# Shaping a minibinder against a heptose phosphatase

The target was D,D-heptose 1,7-bisphosphate phosphatase from Gemmatimonadota. Its binding site, built mostly from loops and helices, mixed charged, polar and hydrophobic side chains.

Target sequence: MASPAVFLDRDGTVIEDTGYVHEPGKVKLLPGVAQAIKQLNESGFLAVTVSNQSGIALGLYTVADYTAVQRRLTELLEAHGAHLDGAYFCPHHPRFTGPCECRKPGLKLFRDAAAALDIDLPRSWWVGDRLTDVQPARALGGKAILVAAGEGNLDQGQARAMGAKVVADLTAAVAEIVRASVAP

Starting 64-residue minibinder: MRIFRFRSKEDGSDFTAIFYRDKDGKPMVHVINNVDGEHGDFTPKEFFKTFAPLFADDVEIEEL

Computed backbone of the complex, before any changes:
């Protein structure tokens, strides 16, 4: 009995993107995110973060730093009654560490999550602030929402062309997902 | 300020580097990974050290 998921980019979608975020003390939830994820938790969706962490490839921070940030994110969400069901990341960059299968818009991490968590990919949603965050939806039969917190206009046209909805933030994205899940 | 774009057709790398001066007049570089959205600020010395692979022969550099 497979469950749908919402695949979330982390930086710029769930937390403030202050640039190569690697210090737990600087992790800050974007407005409304805790309540949006709680609503997903209550609506039958698995909440899964999937992020490209090329700062590791660049040597700016380590896998341990990523883990500490992810742990802090989990603590902040749990303080608001929300949770994540999984977290996946790519530590590579083709220029700095060579080719890999896991860097978005590659599909490996989403397939790994689906195998581990028994996810129904065609019923799932991809949410992020970059075209590469939402492109996997088309390849995997799911739905895409681009969050364009004011400044994502270069990707909006291509996202719309591939059938993605464009909304202001995660709160709006979750409202759309929940609305679509109960529509006749 | 000066703005440069680094692109490779071979691996899809696409970076913007914005050379500017901060509020104290110190030279800085704001780097944007145009594919992933990752960004950060570096001194010029840090920029040239960290992003050295962008100066390979297969990377096209364009001033914007």
């Amino acid at each position: 009995m497979a469950s749908p998921a919402v695949f979330l980019d982390r930086d710029g979608t769930v937390i403030e993107d202050t640039g190569y975020v690697h210090e737990p003390g600087k992790v800050k939830l974007l407005p409304g995110v805790a309540q949006a994820i709680k609503q997903l938790n209550e609506s039958g969706f698995l909440a899964v973060t999937v992020s490209n962490q090329s700062g590791i490839a660049l040597g700016l921070y380590t896998v341990a730093d990523y883990t500490a940030v992810q742990r802090r994110l989990t603590e902040l969400l749990e303080a608001h009654g929300a949770h994540l069901d999984g977290a996946y990341f790519c530590p590579h960059h083709p220029r700095f560490t060579g080719p890999c299968e896991c860097r978005k818009p590659g599909l490996k991490l989403f397939r790994d999550a689906a195998a581990a968590l028994d996810i129904d990919l065609p019923r799932s949603w991809w949410v992020g602030d970059r075209l590469t965050d939402v492109q996997p939806a088309r390849a995997l039969g799911g739905k895409a929402i681009l969050v364009a917190a004011g400044e994502g206009n270069l990707d909006q046209g291509q996202a719309r062309a591939m059938g993605a909805k464009v909304v202001a933030d995660l709160t709006a994205a979750v409202a759309e997902i929940v609305r679509a899940s109960v529509a006749p | 300020m000066r703005i440069f774009r680094f692109r490779s057709k071979e691996d899809g790398s696409d970076f913007t580097a914005i050379f500017y001066r901060d509020k104290d007049g110190k030279p800085m570089v704001h780097v944007i990974n145009n594919v992933d959205g990752e960004h950060g600020d570096f001194t010029p010395k840090e920029f040239f050290k960290t992003f050295a692979p962008l100066f390979a022969d297969d990377v096209e550099i364009e001033e914007l």

All structures and binding outcomes here were computed, not measured.

## Candidate 1: E38K, T43S, T50I

Binder E38, on strand 4, lay against target Y20 and hydrogen-bonded to target S54. Binder T50 rested on target L58, while binder T43 had no lasting contact.

Relative to the starting design, these changes greatly weakened the predicted association. No reliable pose emerged, and no single change could be blamed.

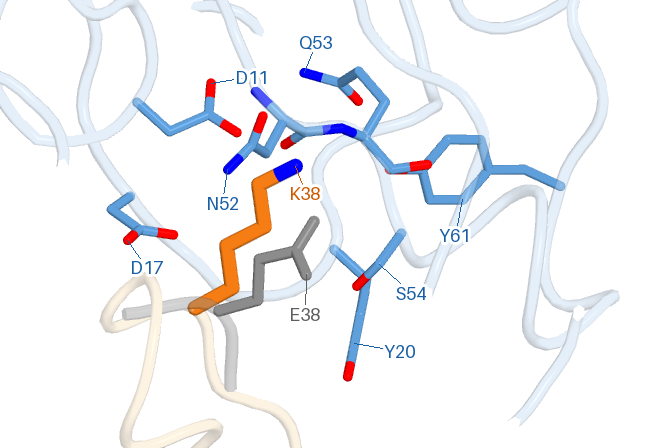
E38K overlaid on the earlier pose near target Y20, N52 and S54, with the old side chain gray, the new one orange and target residues blue. Only one of the repeated predictions is pictured each time, with dashes for its possible hydrogen bonds; some don't hold up in repeat predictions, and the text doesn't count them.

## Candidate 2: E38K

This time only the glutamate facing target Y20 and S54 was replaced.

Introducing E38K sharply lowered predicted affinity, leaving the binder without a convincing placement. In this background, the hydrogen bonds to target S54 were probably an important anchor.

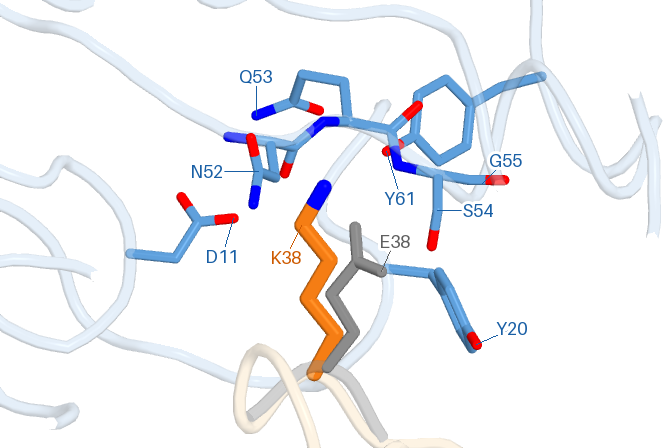
E38K overlaid on the earlier pose beside target D11, Y20 and S54.

## Candidate 3: F15N, E38R, A56D

Binder F15 lay against target H93 and F96, binder E38 held target S54, and binder A56 grazed target R95.

Predicted affinity fell steeply from the starting level, and the pose became uncertain. Losing aromatic packing and hydrogen bonds together was a plausible cause.

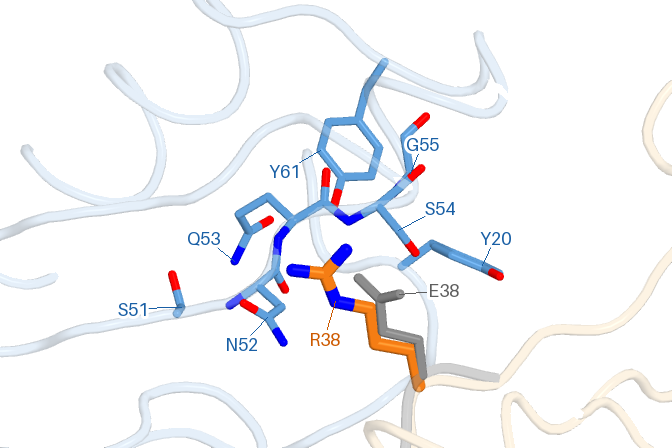
E38R overlaid on the earlier pose near target Y20, N52 and S54.

## Candidate 4: V35N, T50I, P53D

The backbone of binder V35 hydrogen-bonded to target T132. On the binder's helix, T50 met target L58, and P53 met target R95 and F96.

Compared with the start, the modelled association was much weaker. No dependable pose remained to explain why, although aspartate may have suited the target's F96 ring poorly.

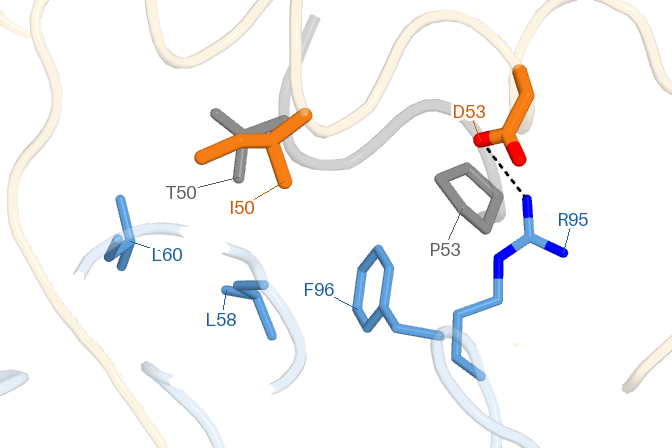
T50I and P53D with target L58, L60, R95 and F96.

## Candidate 5: F42N, L54F

Binder F42, on strand 4, nestled against target Y20 and L60. Binder L54 only brushed target R95.

Introducing the pair greatly lowered predicted affinity, and the binder found no clear position. Small, polar asparagine probably could not replace the ring's packing, though added bulk at 54 may also have mattered.

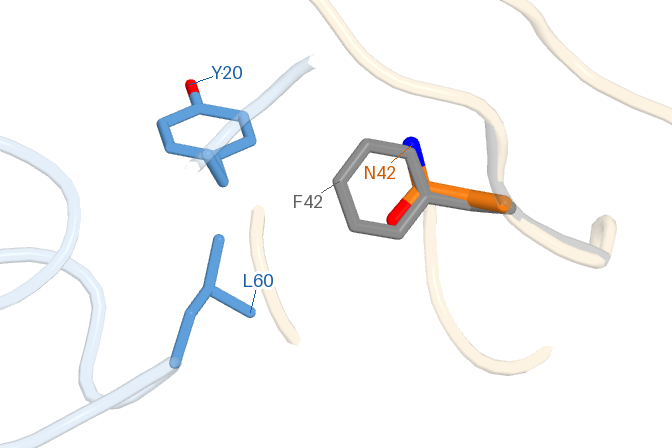
F42N overlaid on the earlier pose beside target Y20 and L60.

## Candidate 6: G25N, V35E, P53S

Binder G25 had no regular partner, binder V35 held target T132 through its backbone, and binder P53 leaned on target R95 and F96.

Predicted affinity increased over the start, and all three changes were carried forward. Binder E35 formed a hydrogen bond to target H93 and a salt bridge to target R103. Binder S53 sat against target R95 and added a backbone hydrogen bond to it. Binder N25 stayed uninvolved, and binder D36 lost its hydrogen bond to target N52. Placing an acid beside arginine likely helped, but its share was not isolated.

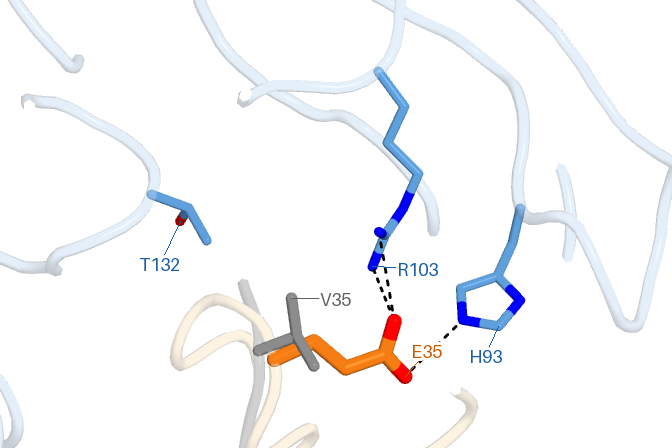
V35E with target H93, R103 and T132.

## Candidate 7: S13I

Binder S13, on strand 2, made only glancing contact with target H93 and R95.

Relative to the best design so far, S13I greatly weakened the predicted association. No trustworthy pose remained, and the serine's faint contacts did not explain so large a loss.

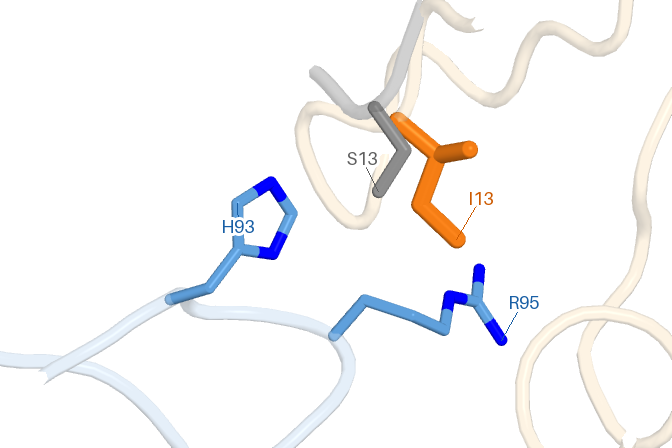
S13I overlaid on the earlier pose near target H93 and R95.

## Candidate 8: E35A, D36E

Both acids in this binder loop formed salt bridges with target R103, and E35 also hydrogen-bonded to target H93.

Introducing these changes lowered predicted affinity severely. Binder A35 merely skimmed target R103, R130 and T132, while binder E36 kept the salt bridge and lay against target N52. Elsewhere, binder E38 lost its packing against target S54, and binder H39 its hydrogen bond to target D17. Removing one acid and lengthening the other may have unsettled the adjoining strand.

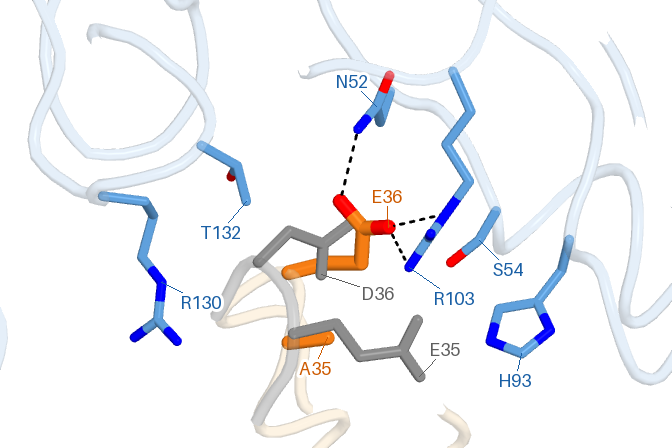
D36E and E35A with target N52, H93, R103 and T132.

## Candidate 9: E35W, S53E

Binder E35 engaged target H93 and R103, and binder S53 sat against target R95.

Against the best design so far, computed affinity dropped steeply, with no well-defined complex. Trading a salt bridge for a bulky ring may have been costly, though S53E could have contributed.

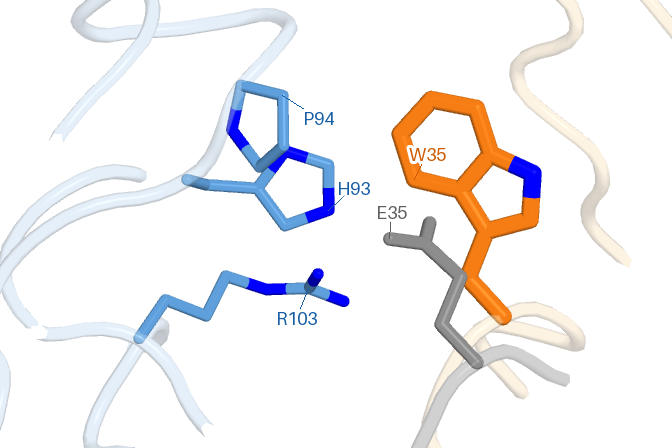
E35W with target H93, P94 and R103.

## Candidate 10: V59I

Binder V59, in a loop, lay just within reach of target R95.

V59I left the modelled association much weaker than in the best design so far. The placement became unreliable, and the contacts offered no explanation for such sensitivity to one extra carbon.

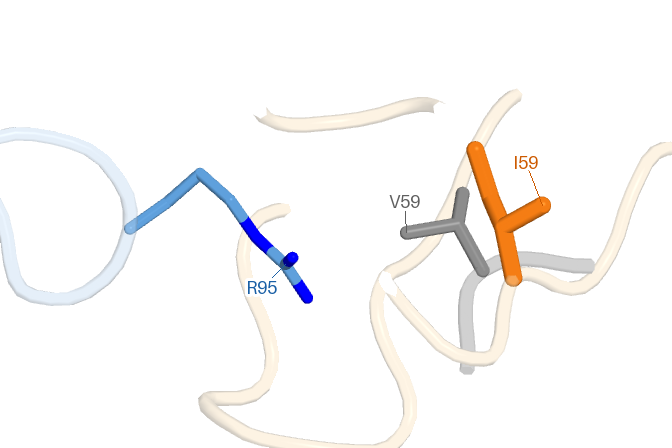
V59I overlaid on the earlier pose beside target R95.

## Candidate 11: F51D, L54M, D58E

Binder F51 covered target L58 and F96. Target R95 had a light contact with binder L54 and a salt bridge with binder D58.

Introducing the trio sharply lowered predicted affinity and gave no credible pose. A charge facing the hydrophobic patch seemed the likeliest cause, though it was not tested alone.

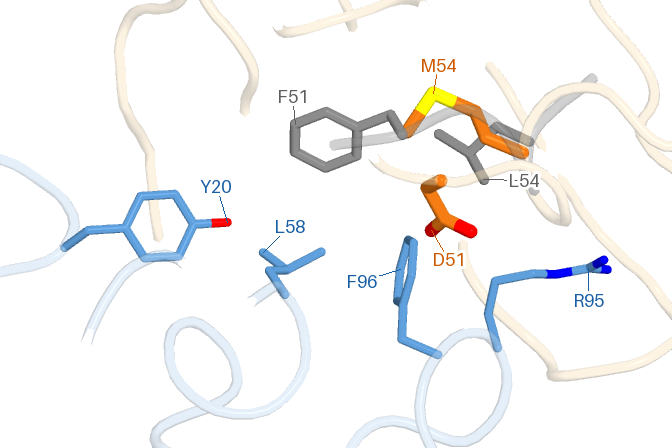
F51D and L54M overlaid on the earlier pose near target L58, R95 and F96.

## Candidate 12: N33D

Binder N33, on strand 3, only grazed target S54, H93 and R103.

Predicted affinity rose above that of the best design so far, and N33D was kept. Binder D33 took over from E35 the hydrogen bond to target H93 and the salt bridge to target R103. A short acid on a strand perhaps held them more firmly than a flexible loop glutamate. Meanwhile, binder E38 traded a hydrogen bond to the target backbone at S54 for one at Y20, and now sat near the like charges of target D11 and D17.

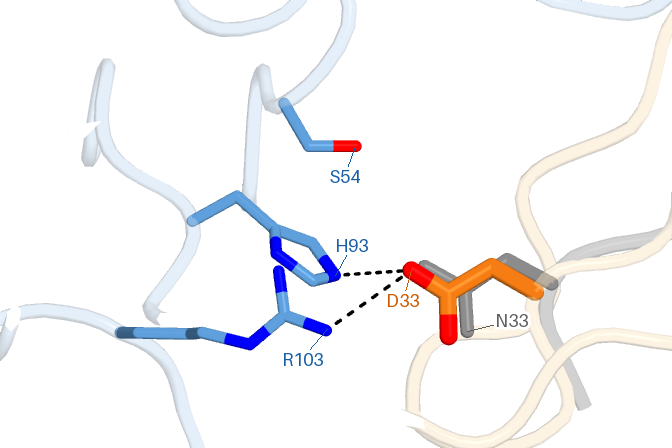
N33D with target S54, H93 and R103.

## Candidate 13: H30K, E38K

Binder H30 had no persistent contact. Binder E38 lay against target Y20, close to target D11 and D17.

Relative to the best design so far, the pair strengthened the predicted association, and both were retained. Binder K38 formed a salt bridge with target D11, lay against target Y20 and N52, and hydrogen-bonded to the latter's backbone. Binder D36 regained its hydrogen bond to target N52, while binder K30 found no steady partner.

Turning repulsion into attraction probably helped. E38K had been very damaging in candidate 2, so the intervening changes may have positioned the strand to accept lysine, although a role for H30K could not be excluded.

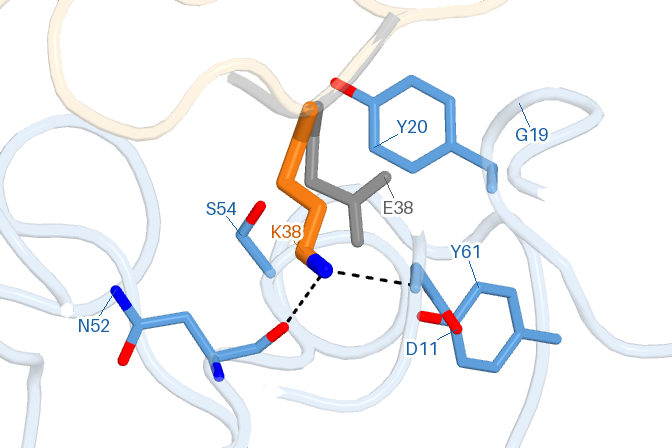
E38K with target D11, Y20, N52 and S54.

## Candidate 14: S13E, D33H, H39N

Binder S13 brushed target H93 and R95, and binder D33 held target H93 and R103. Binder H39 lay over target D17 and G19, pairing backbones with target Y20.

Introducing these changes greatly lowered computed affinity and left the pose unresolved. Losing the acid at 33 was a plausible cause, inseparable from the other two changes.

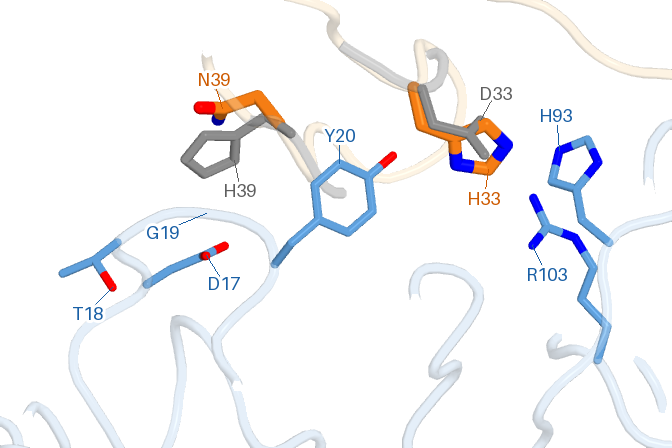
H39N and D33H overlaid on the earlier pose near target D17, Y20, H93 and R103.

## Candidate 15: S8Q, D36N, D58Y

Binder S8 and D58 held target R95 by a hydrogen bond and a salt bridge, respectively. Binder D36 engaged target N52 and R103.

Predicted affinity fell far below that of the best design so far, with no settled pose. Removing acidic partners from two target arginines probably contributed.

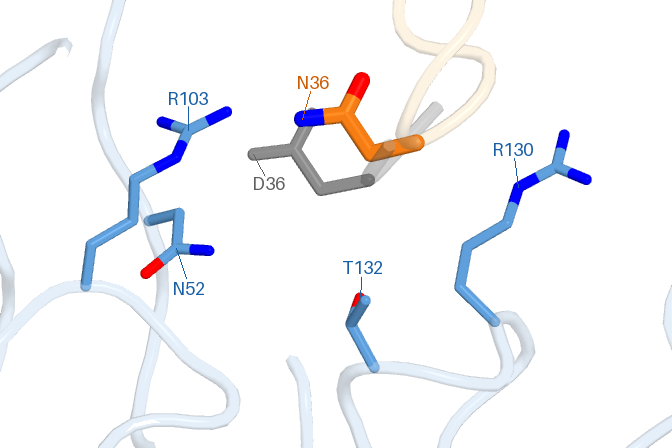
D36N with target N52, R103, R130 and T132.

## What the target wanted

Candidate 13 was the best overall, carrying G25N, H30K, N33D, V35E, E38K and P53S. Its predicted binding was far better than the start's, with a confidently modelled interface.

Final sequence: MRIFRFRSKEDGSDFTAIFYRDKDNKPMVKVIDNEDGKHGDFTPKEFFKTFASLFADDVEIEEL

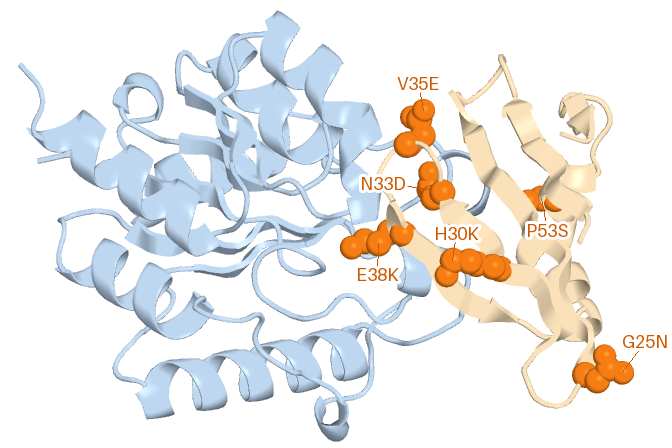
The final complex, with the target pale blue, the binder pale orange and side chains that differ from the start as orange spheres.

The predictions favored an acidic binder segment at 33, 35 and 36, with the two aspartates pairing with target R103. Target R95 was surrounded by small polar and acidic groups from binder S8, D11, S53 and D58. Binder aromatics supplied the packing: F15 against target H93 and F96, F42 against target Y20 and L60, and F51 against target L58 and F96. Binder H39 paired backbones with target Y20, and lysine at binder 38 suited target D11, though only alongside the other retained changes.

The predictions disfavored candidates that made those aromatics polar or removed the acids facing arginines, although that evidence came from combined changes. They also disfavored isoleucine at binder 13 and 59, peripheral as those positions looked.